# Reshaping a minibinder for a DUF3562 domain-containing protein

The target was a DUF3562 domain-containing protein, with this sequence: MTYEEYLDEVTTLMTEKFDLSDADAIKYVMRAQAEDFFTLHDDIPAMRTQERAEQDALTIYGQRNKSRGHTPPSRSRPVRK

The starting minibinder was: SEEMIRRFVKPVMFRLAPYLGIKEEEYEELYQIGLRIARENVRKYSDSFTAELIEERFKMILKARRQ

Backbone model:
């Protein structure tokens, strides 16, 4: 899949797994892109796999508030919707 | 279908954001504008031309805001 298709897949997984709006999921993925999260994915097509996309969705969601000035979430049971 | 429209516009956003320097606070608004342009044009024009319409609209919006 192309780089943009990979980012779209990560976005889609986030909406499905975390019950996010498209706008919120796009925001998180674009933020990750701006922070160079996907630099190797862009350079290395083999990194653009479904399994990695699921892992990246989880990572990006867990780090969604990592802009400095926020306390990371405390350990807690995840809430599903 | 609306899902097809979203699947078209999201990759365009990911390409244009670094290219145009789209700020985080602008993502939701520009995404909605991109969806509107896609809904209005994908039946009349090719995907590549519709993506160009979105890009040009974003360029105009961003130019106006950053003056």

Every structure and binding effect described here was predicted by computation rather than measured.

## Side chains along the binder's helices

The first mutant changed R to Y at position 6 and R to K at position 15, both in the binder's first helix. R6 had formed a salt bridge with target D22, and R15 had rested against target E4. Predicted affinity fell sharply, so the starting design remained the reference, the best design so far and the base for each new mutant. The complex could not be modelled reliably, and neither substitution could be blamed alone.

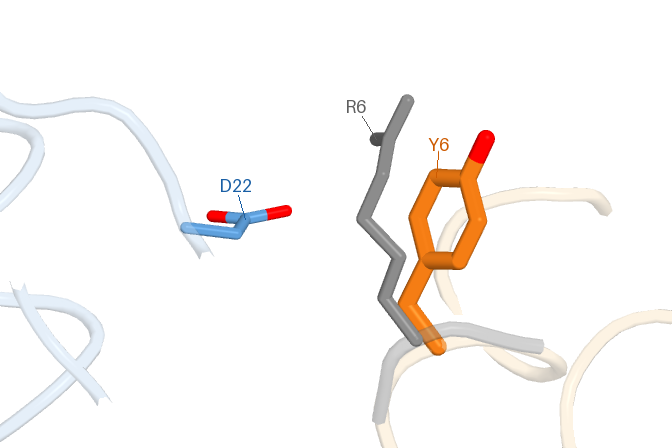
R to Y at position 6 beside target D22, with the old side chain gray, the new one orange and the target blue. Dashes in these pictures mark polar contacts in a single prediction; some don't hold up in repeat predictions, and the text doesn't count them.

Next came R to N at position 7 and Y to V at position 31. R7 had paired with target D8 and E9, while Y31, in the second helix, had hydrogen-bonded to target D22 and touched I26. The modelled interaction became much weaker. No dependable binding arrangement emerged, though losing either the charge or the aromatic ring could plausibly have mattered.

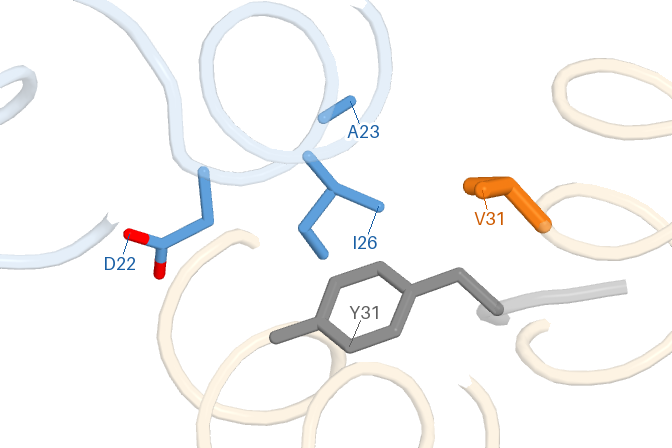
Y to V at position 31, with target D22, A23 and I26.

Another mutant combined F to T at position 14 with P to K at position 18. F14 had nestled among target L7, D8, T11, V29 and M30, and P18 had touched target Q33. This pair came out far behind in the prediction. Its placement was uncertain, but threonine probably could not fill the largely hydrophobic space around the ring.

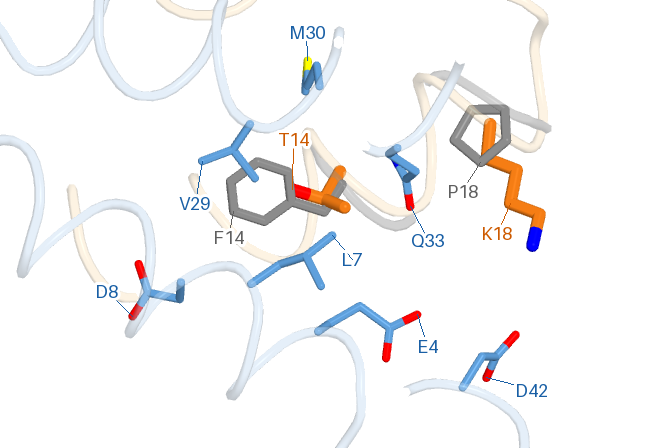
F to T at position 14 and P to K at position 18, overlaid on the reference's pose near target L7, V29, M30 and Q33.

## The first helix and the acidic patch

K to R at position 10 replaced a lysine that had bridged to target D8 and lain against T11 and I26. Predicted affinity rose, and this mutant became the reference. Arginine kept those contacts, adding a salt bridge to target D22 and a hydrogen bond to T12, although binder R6 lost its own bridge to D22. Arginine's broad charged tip likely linked polar groups that lysine could not span.

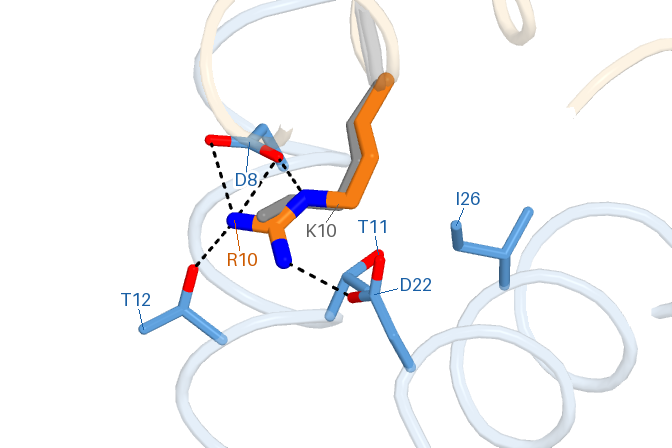
K to R at position 10, with target D8, T11, T12, D22 and I26.

R to E at position 7 reversed the charge of a residue that now only grazed target D8. The modelled interaction weakened greatly, and the binder could not be placed with confidence. Repulsion from target D8 and E9 is a likely cause, since charges act even without close contact.

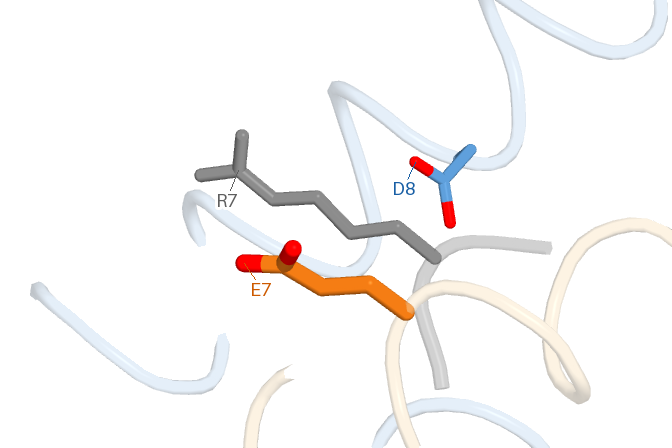
R to E at position 7, beside target D8.

With V in place of R at position 10, the next mutant altered the residue linking target D8, T12 and D22. It came out behind in the prediction. Valine still touched target D8 and I26 but offered no salt bridge or side-chain hydrogen bond, suggesting that packing alone was not enough here.

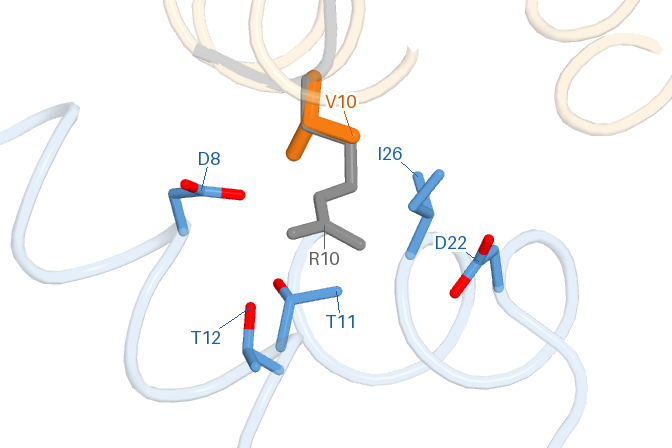
R to V at position 10, with target D8, T12, D22 and I26.

E to Y at position 3 involved a residue with no consistent target contact. Predicted affinity rose sharply, and the substitution joined R10 in the reference. Tyrosine made no lasting contact either, although binder R7 settled against target D8 and binder M13 against target I26. The contacts do not readily explain so large a gain; removing a negative charge near an acidic surface may have helped.

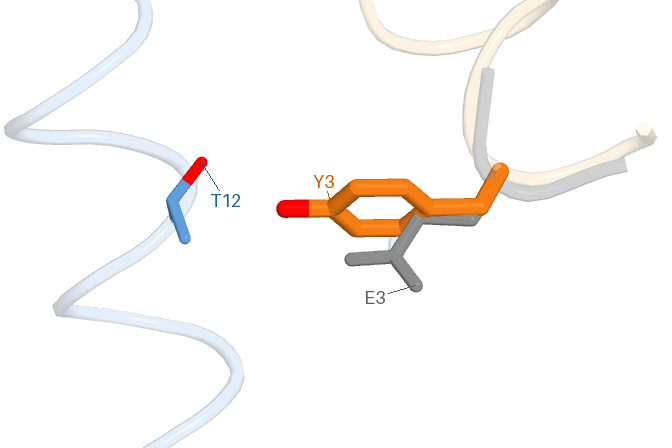
E to Y at position 3, with target T12.

## Around target D22, I26 and M30

The following mutant paired R to K at position 6 with Y to N at position 31. R6 had touched target D22, while Y31 had hydrogen-bonded to it and leaned on target I26. The modelled interaction got far weaker. K6 formed a salt bridge with D22, but N31 lost regular contact with the target. That points toward the missing tyrosine, though the substitutions were not tested separately.

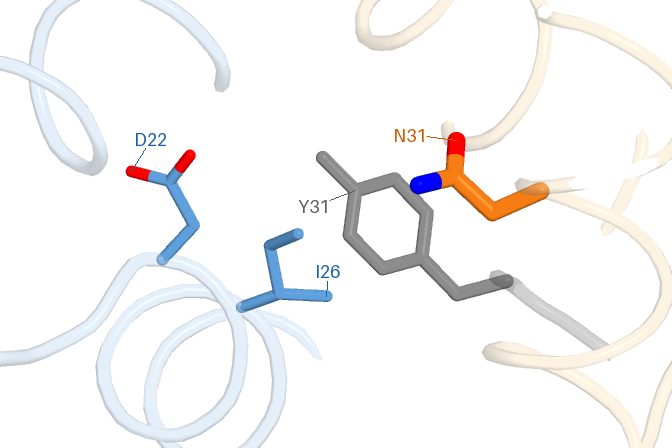
Y to N at position 31, with target D22 and I26.

F to Y at position 14 arrived with A to I at position 17. F14 had contacted target L7, D8, I26, V29 and M30, whereas A17 had only brushed target M30 and Q33. Predicted affinity dropped steeply. Y14 gained a hydrogen bond to target T11 but lost I26, M30 and the backbone hydrogen bond to Q33, while binder I17 met target M30. The added hydroxyl, the bulkier neighbour or both may have displaced the ring.

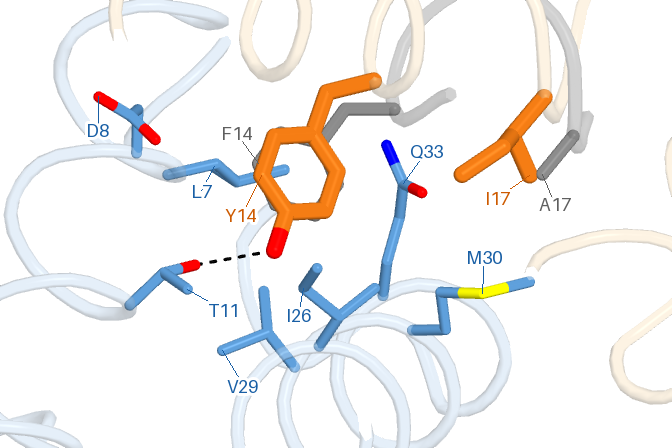
F to Y at position 14 and A to I at position 17, with target L7, T11, M30 and Q33.

Y to M at position 27 replaced a ring that had lain against target K27 and M30 and hydrogen-bonded to the M30 backbone. The prediction put this mutant behind the reference. Methionine kept the packing and also reached target A23 and I26, but the hydrogen bond disappeared. Wider contact from a flexible chain apparently did not make up for an anchored ring.

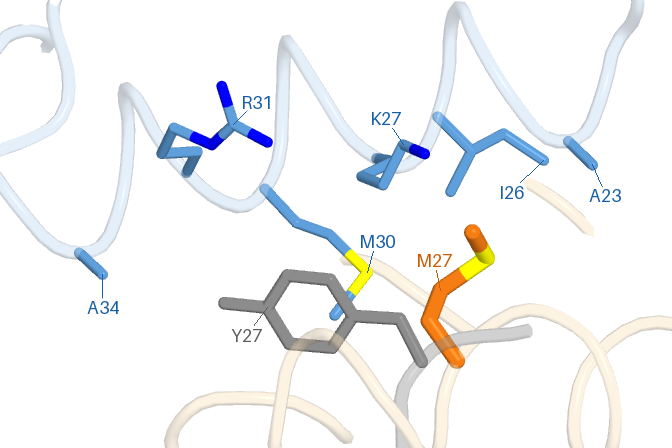
Y to M at position 27, with target A23, I26, K27 and M30.

Next, R to N at position 10 was combined with E to D at position 24. R10 had formed salt bridges with target D8 and D22, and E24 with target R31. The result was a much weaker modelled interaction. D24 kept its bridge, while N10 hydrogen-bonded to target D8 but no longer reached T12 or D22. Lost charge and shorter reach could both have contributed.

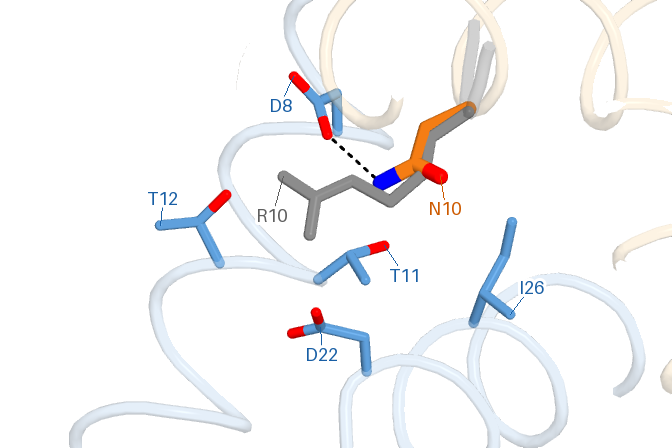
R to N at position 10, with target D8, T12, D22 and I26.

## The interface rim and the second helix

A to G at position 17 came with Q to N at position 32. A17 had skimmed target M30 and Q33, and Q32 had made no regular target contact. The mutant came out ahead in the prediction, and both substitutions entered the reference. G17 only brushed target M30 and N32 remained unengaged, but binder R10 gained a hydrogen bond to the backbone of target D8. A subtle repositioning is possible, though the contacts give no clear explanation and neither substitution can take the credit alone.

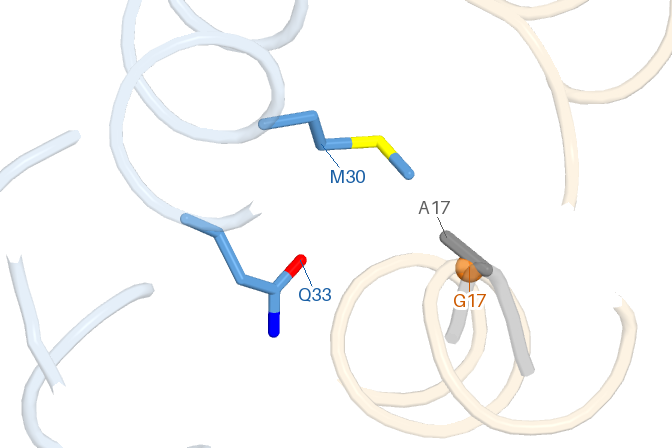
A to G at position 17, with target M30 and Q33.

E to D at position 24 was then tried alone. The glutamate had rested against target K27 and R31, forming a salt bridge with the latter. Predicted affinity fell a long way. Aspartate preserved the bridge but lost the packing, suggesting that glutamate's extra methylene mattered along with its charge.

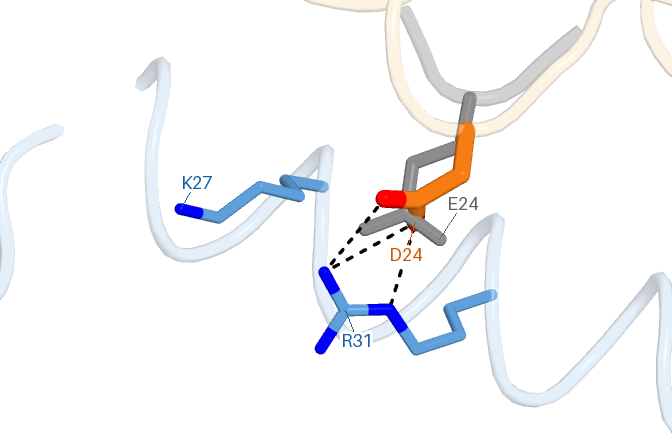
E to D at position 24, with target K27 and R31.

Y to G at position 27 removed the side chain lying across target K27 and M30. The modelled interaction got weaker. Glycine made no sustained contact, although binder I22 now touched target M30. As with methionine, losing the ring and its hydrogen bond was the likely cost.

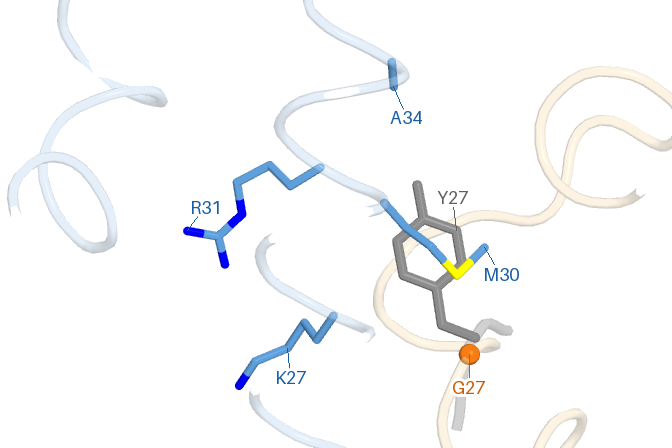
Y to G at position 27, with target K27, M30, R31 and A34.

## The hydrophobic centre and its edges

F to A at position 14 was paired with E to D at position 25. F14 had sat among target L7, D8, V29 and M30, while E25 had no persistent target partner. This mutant finished far behind in the prediction. A14 reached only target L7 and M30, and binder D25 stayed out of contact. The missing ring is the likelier cause, though position 25 may have contributed.

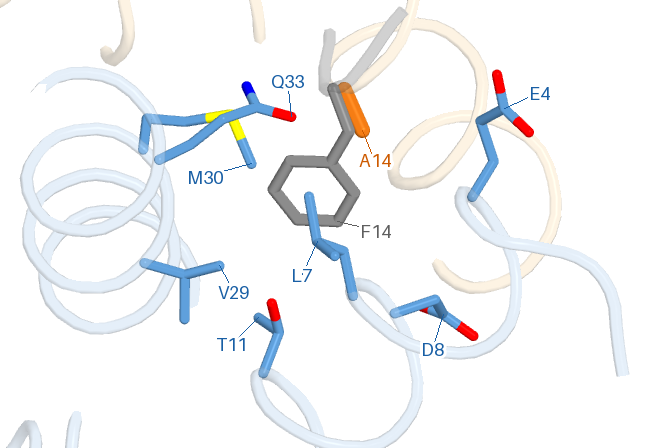
F to A at position 14, with target L7, D8, V29 and M30.

Y to Q at position 31 exchanged the tyrosine that hydrogen-bonded to target D22 and touched I26. Predicted affinity fell sharply. Glutamine retained I26 but lost D22, and binder R6 also lost its salt bridge to that residue. Consistent with the valine and asparagine mutants, this site seemed to need a rigid ring holding a hydroxyl toward the acid.

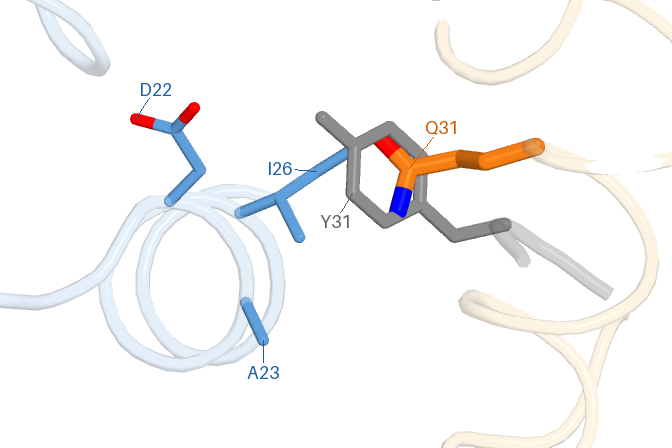
Y to Q at position 31, with target D22, A23 and I26.

F to L at position 14 swapped the ring among target L7, D8, V29 and M30 for a branched hydrophobic chain. The modelled interaction weakened greatly. Leucine lost target V29 and the backbone hydrogen bond to Q33. Together with the other mutants here, this suggests that phenylalanine's size and shape mattered beyond hydrophobicity.

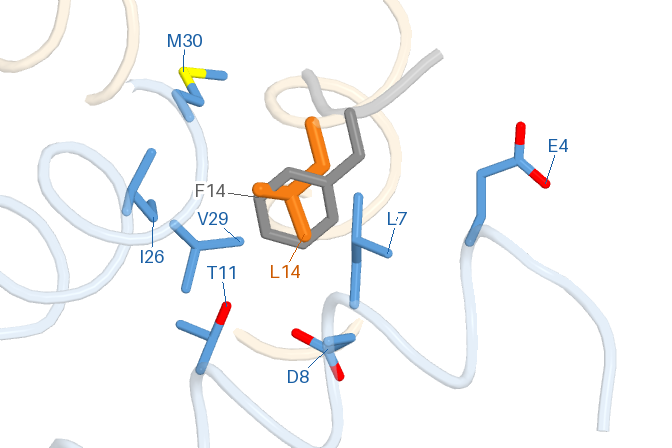
F to L at position 14, with target L7, D8, V29 and M30.

R to Y at position 15 changed the residue resting against target E4. Predicted affinity stayed about the same, and the reference was kept. Tyrosine touched E4 too, so this contact probably did not depend on a positive charge.

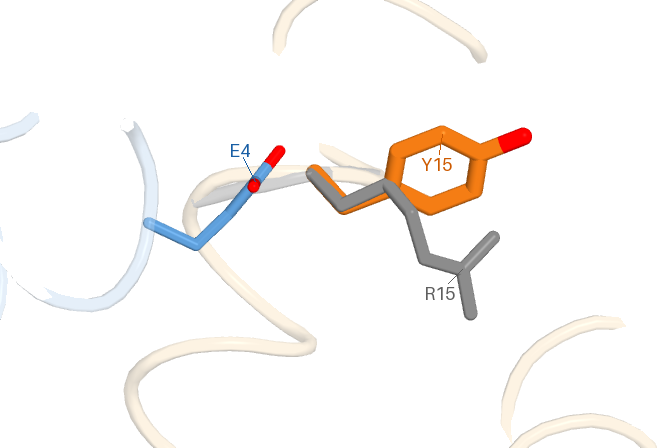
R to Y at position 15, beside target E4.

## The whole interface

The best design carried E to Y at position 3, K to R at position 10, A to G at position 17 and Q to N at position 32. It came out far ahead of the start in the prediction, with a confidently modelled interface.

Its sequence was: SEYMIRRFVRPVMFRLGPYLGIKEEEYEELYNIGLRIARENVRKYSDSFTAELIEERFKMILKARRQ

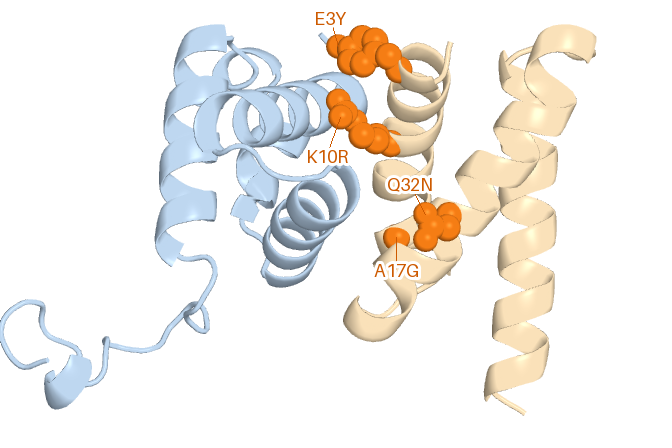
The final complex, with the target pale blue, the binder pale orange and side chains that differ from the start as orange spheres.

The predictions favored an aromatic centre on the binder: F14 against target L7, V29 and M30, Y27 bonded to the target's M30 backbone, and Y31 spanning target D22 and I26. Around it they favored long, complementary charges, with R10 linking target D8, T12 and D22, R6 and R7 facing the same acidic patch, and E24 reaching target K27 and R31. Tyrosine was preferred to glutamate at position 3 and tolerated at 15, while G17 and N32 were favored as a pair.

The choices to avoid, by these predictions, were an acid at position 7, shorter side chains at 10 or 24, and replacements for the aromatic residues at 14, 27 and 31.